Researcher: The target is a cupin domain protein from Pirellulaceae: MSTLAQPGTAIDVGPLGAAFAEASPGILLKTDAMKVRRLIISKGKEIPEHKATGEITVHCIEGNVLFHCLGNSIELTAGKLLYLPAGELHAVTARENSTLLVTMLSAN

The starting nanobody, numbered sequentially along its chain, is: QVQLVESGGGLVQVGGSLRLSCVVSGSISEFNTMGWYRQAPGKRREMVADINFLDDADYAGSVKGRFTISRDNAKKTSYLQMNNVKPEDTGVYYCRLKYKRSYWGQGTQVTVSS

Predicted starting complex, target first:
Amino acid sequence: MSTLAQPGTAIDVGPLGAAFAEASPGILLKTDAMKVRRLIISKGKEIPEHKATGEITVHCIEGNVLFHCLGNSIELTAGKLLYLPAGELHAVTARENSTLLVTMLSAN
Amino acid sequence: QVQLVESGGGLVQVGGSLRLSCVVSGSISEFNTMGWYRQAPGKRREMVADINFLDDADYAGSVKGRFTISRDNAKKTSYLQMNNVKPEDTGVYYCRLKYKRSYWGQGTQVTVSS
């Protein structure tokens, strides 16, 4: 955890805007209990069906994604947050350049 | 074309350690899952460990606490650190990458000797 945020220090997770093309995805916070990661997904890209071993939340910071889970397709735009329990299969289609903030709890 | 090349296999003594590497070449989405499977003679190929693009790892019960999977996305490489190896760990270890479909390496032999 060499470059990760220290406790009590604010992490800027706002929209990348014009910096989108140059930004790198990565882990923002990692502890024994949880991880917070920024995903950067270009328009037209897909994340195929997968699952997490722990509970997750997905917060759309900017853009527009279709989130496929539980037999539905759910549109996430800026400001929307979605929860999935551990082991729930899901997939993502980016309709626009999109930034997602993903929080994942450890399974054990 | 997507190609997977394993390395690091060989002979290791019971209780010893070995590190396997798998390098991916070719163009493929970063939103993939990398993994390791193994097959002993006369047995079916079984999952050993996988790690998805979120660095979320999962392990077969028989290797939990002894093996660790990791990935280096910049190098397009996955690693399997095998510690405290047992005779039942002997087999051909296959690297796998999944993005919509599975891609497999040719395998690397691991032999645990007493």
């Amino acid at each position: 955890m060499s470059t990760l945020a220290q406790p009590g220090t604010a992490i800027d997770v706002g929209p990348l805007g014009a910096a989108f093309a140059e930004a790198s995805p990565g882990i923002l916070l990692k502890t024994d209990a949880m991880k917070v990661r920024r995903l950067i997904i270009s328009k037209g890209k897909e994340i195929p069906e997968h699952k997490a071993t722990g509970e997750i939340t997905v917060h759309c910071i900017e853009g527009n994604v279709l989130f496929h889970c539980l037999g539905n397709s759910i549109e996430l735009t800026a400001g929307k947050l979605l929860y999935l329990p551990a082991g729930e299969l899901h997939a993502v289609t980016a309709r626009e350049n999109s930034t997602l903030l993903v929080t994942m709890l450890s399974a054990n | 074309q997507v190609q997977l090349v394993e390395s690091g296999g060989g002979l290791v003594q019971v209780g010893g350690s070995l590190r396997l590497s798998c390098v991916v070449s070719g163009s493929i989405s970063e939103f993939n899952t990398m993994g390791w499977y193994r097959q002993a003679p006369g047995k079916r190929r079984e999952m050993v460990a996988d790690i998805n693009f979120l660095d979320d790892a999962d392990y077969a019960g028989s290797v939990k606490g002894r093996f660790t999977i990791s990935r280096d996305n910049a190098k397009k490489t996955s690693y399997l650190q095998m510690n405290n190896v047992k005779p039942e760990d002997t087999g051909v270890y296959y690297c796998r990458l999944k993005y919509k479909r599975s891609y497999w390496g040719q395998g690397t032999q691991v032999t645990v000797s007493s």

Modeller: All structures and binding effects here are computed estimates that experiments would have to confirm.

Researcher: Consider Asp55Trp with Asp58Gln, in the binder's CDR2. Asp55 forms a salt bridge with target Arg37, and Asp58 touches target Thr53. Does the pair raise, lower or preserve binding?

Modeller: Lowers it, by prediction. Gln58 still touches Thr53, but Trp55 loses the salt bridge, and binder Asn52 and Asp56 lose hydrogen bonds. The missing charge may matter, though neither change is isolated.

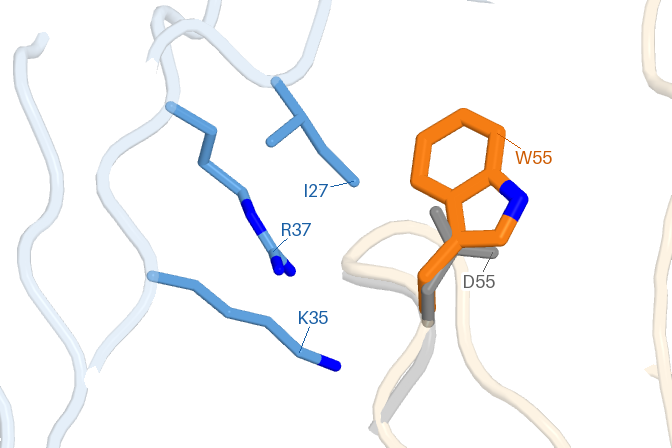
Asp55Trp near target Lys35 and Arg37, with the old side chain gray, the new one orange and target residues blue. Each close-up shows one of several predicted models, with close polar atoms joined by dashes; the discussion ignores those that don't recur across predictions.

Researcher: In CDR1, Ser29 has no stable contact, while Phe31 rests against target Ile41 and Ile47. Is the Ser29Asn, Phe31Tyr variant a weaker or stronger partner?

Modeller: Apparently neither, as modelled. Asn29 grazes target Glu46. Tyr31 meets target Pro25, Leu39, Ile40 and Ile47 and hydrogen-bonds to Ile40's backbone, yet the pair brings no net gain.

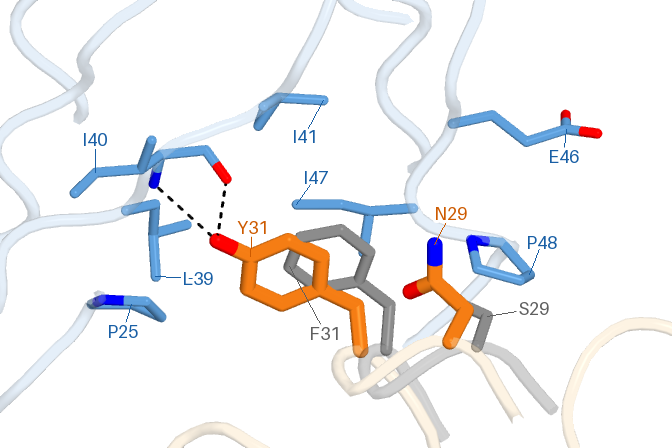
Phe31Tyr and Ser29Asn near target Pro25, Ile40, Glu46 and Ile47.

Researcher: Binder Glu30 only brushes target Pro25. Does Glu30Tyr damage the interface?

Modeller: No, predicted binding holds. The ring settles against Pro25, perhaps too peripheral a contact to matter. The starting design remains the running best.

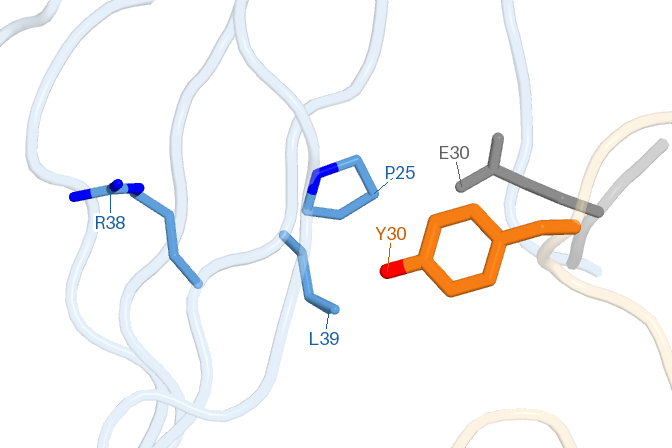
Glu30Tyr beside target Pro25, Arg38 and Leu39.

Researcher: Binder Asp56 touches target Ala52 and Met104 and hydrogen-bonds to Thr53. CDR3's Lys100 pairs with target Glu46 and touches Pro48. Where does Asp56Ser with Lys100His stand against the running best?

Modeller: Ahead in predicted binding, so both changes carry forward. Ser56 keeps a hydrogen bond to Thr53's backbone, and His100 hydrogen-bonds to Glu46. Binder Asp55 and Asp58 gain salt bridges to target Lys35 and Lys51, respectively. CDR2 may sit more comfortably, but neither change can claim sole credit.

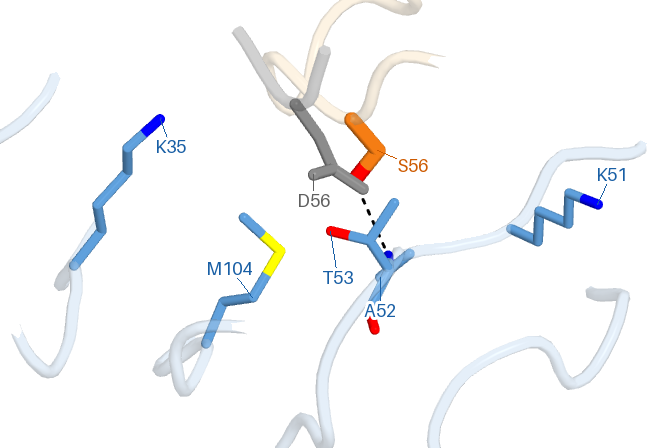
Asp56Ser near target Ala52, Thr53 and Met104.

Researcher: Binder Phe53 lies against target Leu39, Ile47 and His50, and Asp55 now bridges target Lys35 and Arg37. Is binding better after Phe53Leu with Asp55Tyr?

Modeller: It's predicted to be far worse, with no reliable bound arrangement. Losing the aromatic packing, the charge pairing or both could be responsible.

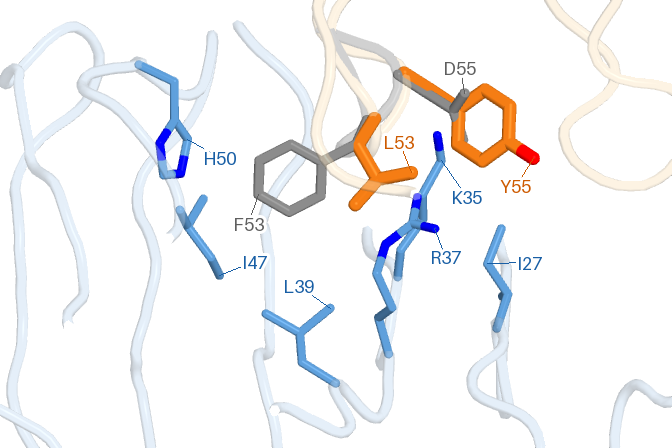
Phe53Leu and Asp55Tyr, overlaid on the earlier design's pose, near target Lys35, Arg37, Leu39 and His50.

Researcher: Binder Leu54 touches target His50. Can I order Leu54Trp without worrying about losing binding?

Modeller: No, predicted binding drops sharply. Trp54 reaches target Leu39 and Val102 and hydrogen-bonds to His50, while binder Ser56 stops packing against target Thr53. These contacts hardly explain so large a loss, though the bulky ring may displace the loop.

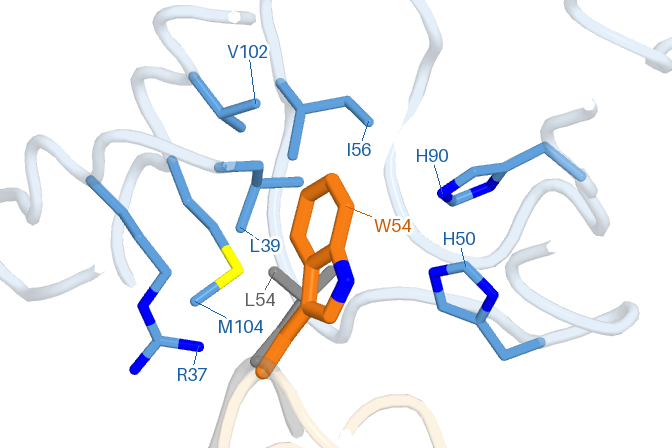
Leu54Trp among target Leu39, His50 and Val102.

Researcher: Consider Leu54His with Tyr99Ile. Leu54 contacts target His50, while CDR3's Tyr99 touches target Pro48 and hydrogen-bonds to Glu46's backbone. What happens to binding?

Modeller: It falls steeply in the prediction, and no convincing complex emerges. Position 54 may tolerate rings poorly, or Tyr99's contacts may be needed; the pair can't separate these.

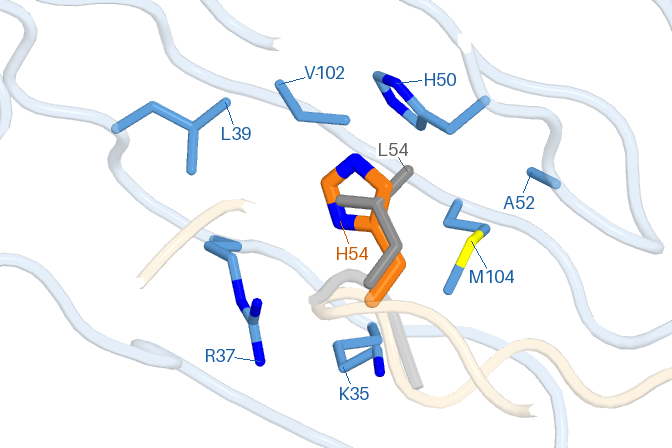
Leu54His near target Leu39, His50 and Met104.

Researcher: Binder Ala57 skims target Thr53. Is Ala57Thr a weaker or stronger partner?

Modeller: Neither, the prediction suggests. Threonine makes the same marginal contact, so this position probably contributes little.

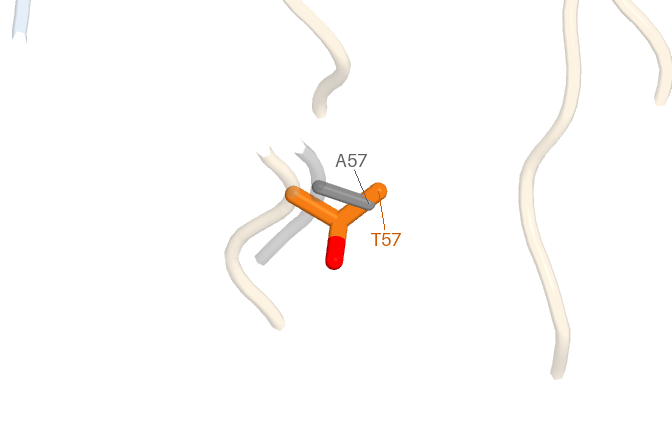
Ala57Thr, with no target residue close enough to draw.

Researcher: Would Glu30Val, replacing the binder's light touch on target Pro25, damage the interface?

Modeller: No, binding is expected to hold. Valine makes no lasting contact, suggesting that touch is dispensable.

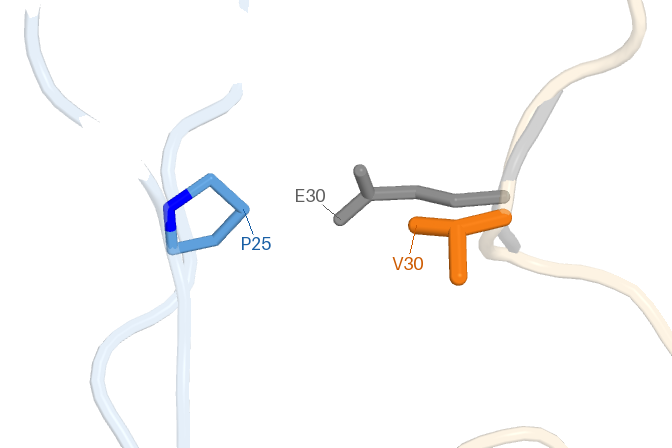
Glu30Val near target Pro25.

Researcher: Binder Phe31 covers target Ile41 and Ile47. Where does Phe31Ser stand against the running best?

Modeller: Far behind in modelled binding. Serine retains only the Ile47 contact and is probably too small and polar to cover this hydrophobic patch.

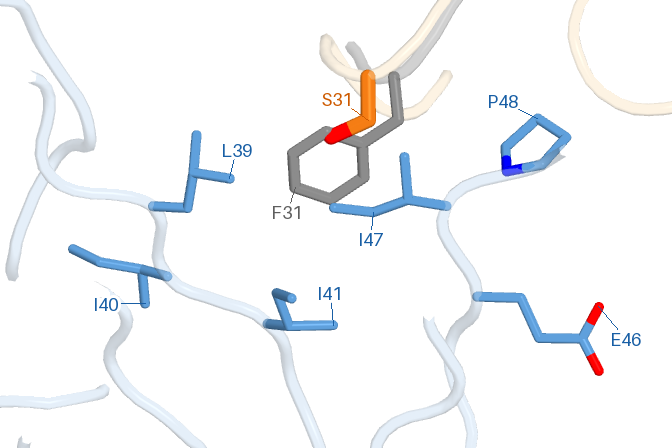
Phe31Ser near target Leu39, Ile41 and Ile47.

Researcher: Binder Glu30 grazes target Pro25, and Asp58 pairs with target Lys51. Is binding better after Glu30Leu with Asp58Tyr?

Modeller: Not better; about unchanged by prediction, so neither is kept. Leu30 has no persistent contact. Tyr58 lies against target Lys51 and Thr53, and that packing may compensate for the lost salt bridge.

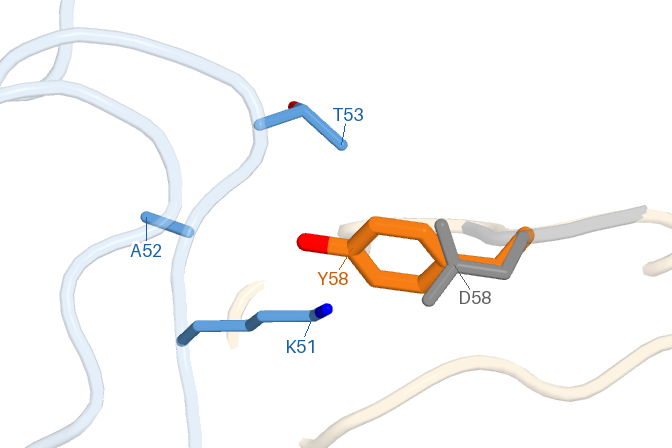
Asp58Tyr beside target Lys51, Ala52 and Thr53.

Researcher: Binder Ser56 touches target Ala52 and hydrogen-bonds to Thr53's backbone. Can I order Ser56Leu without losing binding?

Modeller: No, a large drop is predicted. Leucine reaches target Met104, but its side chain cannot hydrogen-bond. Binder Asn52 and Asp58 also lose their bonds to target Lys51, and Asp55 its bridge to Lys35, suggesting the whole loop is disturbed.

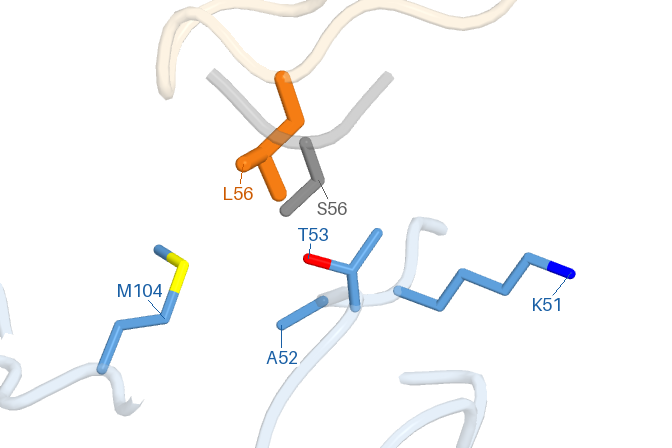
Ser56Leu near target Ala52, Thr53 and Met104.

Researcher: Consider Asp55Ile, at the binder residue bridging target Lys35 and Arg37. Does it raise, lower or preserve binding?

Modeller: Lowers it greatly, as computed. Isoleucine scarcely reaches either residue. This isolated change suggests that the positive patch needs a negative partner, consistent with the losses in designs carrying tryptophan or tyrosine here.

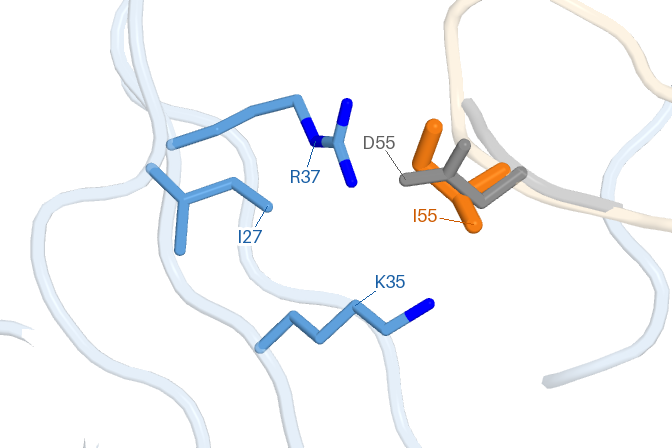
Asp55Ile near target Ile27, Lys35 and Arg37.

Researcher: Binder Phe31 still rests on target Ile41 and Ile47. Is Phe31Tyr alone a weaker or stronger partner?

Modeller: Stronger, by prediction, and it becomes the running best. The ring packs against target Pro25, Leu39, Ile40 and Ile47, and its hydroxyl probably supplies the hydrogen bond to Ile40's backbone. The earlier neutral design made these contacts too, but included Ser29Asn and lacked Ser56 and His100, so context may matter.

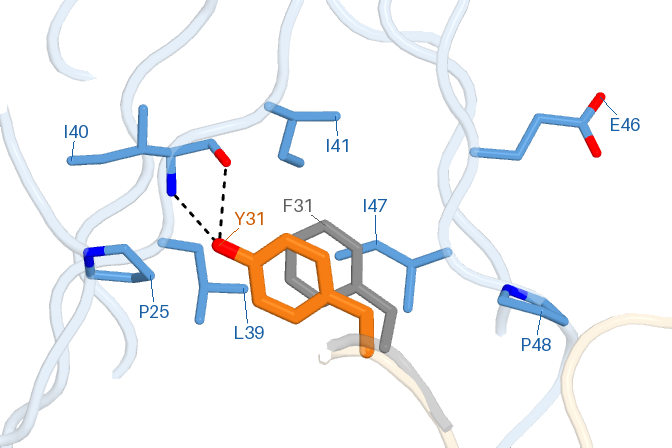
Phe31Tyr among target Pro25, Leu39, Ile40 and Ile47.

Researcher: Does Tyr31Asp, replacing that ring and its hydrogen bond to target Ile40, damage the interface?

Modeller: Yes, predicted binding suffers badly, with no dependable placement on the target. A short, charged side chain likely suits these hydrophobic residues poorly.

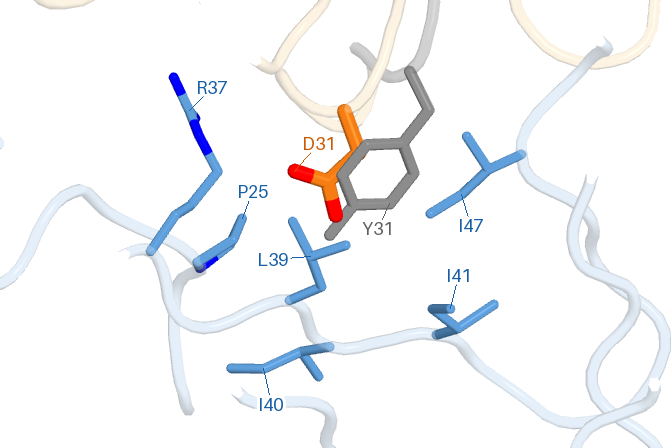
Tyr31Asp near target Leu39, Ile40 and Ile47.

Researcher: Binder Ser56 sits against target Ala52 and hydrogen-bonds to Thr53. Where does Ser56Trp stand against the running best?

Modeller: Far behind, in the model. Tryptophan extends to target Lys51 and Gly87 but loses the hydrogen bond. As with leucine, extra bulk seems a poor substitute for that bond.

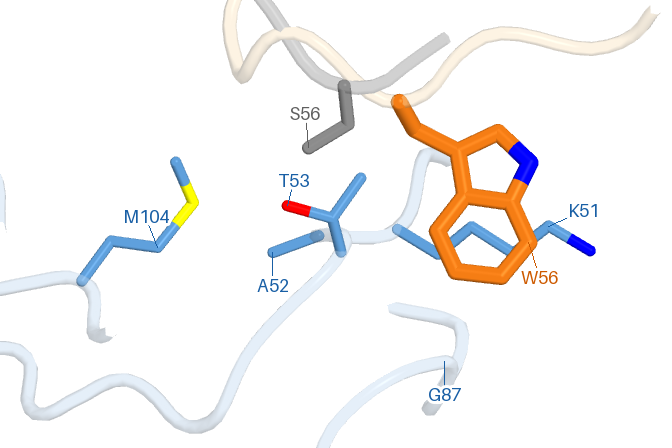
Ser56Trp near target Lys51, Thr53 and Gly87.

Researcher: Binder Tyr31 spans target Pro25, Leu39, Ile40 and Ile47. Is binding better after Tyr31Asn?

Modeller: No, it's predicted to be much worse, and the binder's placement is uncertain. Asparagine is neutral, so, taken with serine and aspartate, this points to the missing ring more than to charge.

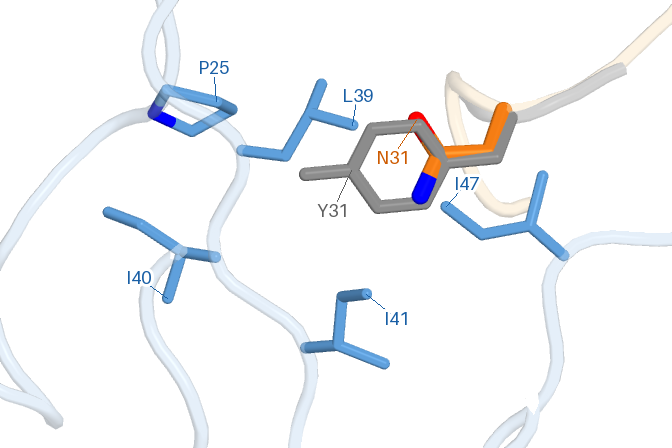
Tyr31Asn near target Pro25, Leu39 and Ile47.

Researcher: Binder Asp58 forms a salt bridge with target Lys51. Can I order Asp58Trp without worrying about losing binding?

Modeller: Yes, predicted binding improves, and the change is kept. Tryptophan packs against target Lys51 and Thr53, plausibly covering the lysine's hydrocarbon stem. Tyrosine touched the same residues without a gain, so the broader ring may help, although the surrounding designs differ.

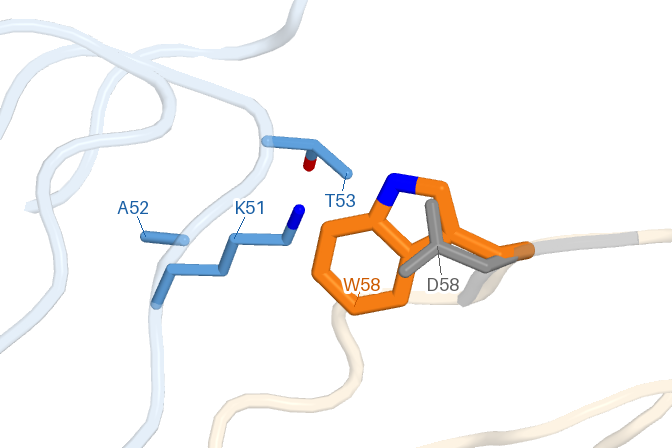
Asp58Trp beside target Lys51, Ala52 and Thr53.

Researcher: Which design is best overall?

Modeller: The one combining Phe31Tyr, Asp56Ser, Asp58Trp and Lys100His. Its interface is confidently modelled, and its predicted binding is far better than the starting design's.

Its sequence is: QVQLVESGGGLVQVGGSLRLSCVVSGSISEYNTMGWYRQAPGKRREMVADINFLDSAWYAGSVKGRFTISRDNAKKTSYLQMNNVKPEDTGVYYCRLKYHRSYWGQGTQVTVSS

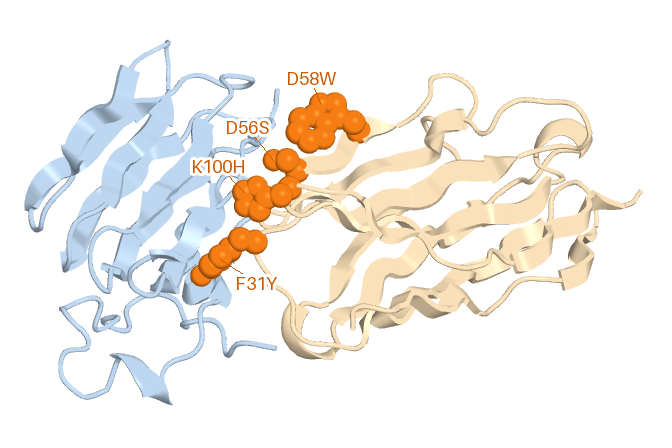
The final complex, with the target pale blue, the binder pale orange and side chains differing from the start as orange spheres.

Researcher: What does this target want from a binder?

Modeller: The predictions favor an aromatic ring at binder position 31, preferably tyrosine, to cover target Leu39 and Ile47 and hydrogen-bond to Ile40's backbone. In CDR2 they favor leucine at 54 beside target His50, aspartate at 55 facing Lys35 and Arg37, a small hydrogen-bonding residue at 56 against Thr53, and tryptophan at 58 over Lys51.

Binder Asn52 hydrogen-bonds to the backbone of target Lys51, Phe53 packs against Leu39, Ile47 and His50, and Tyr99 and His100 engage Glu46 and Pro48, though their individual contributions aren't isolated. Binder positions 30 and 57 appear tolerant.

The predictions argue against small polar residues at 31, bulky hydrophobic ones at 54 or 56 beyond the existing Leu54, and removing the negative charge at 55, even when a replacement reaches more of the target.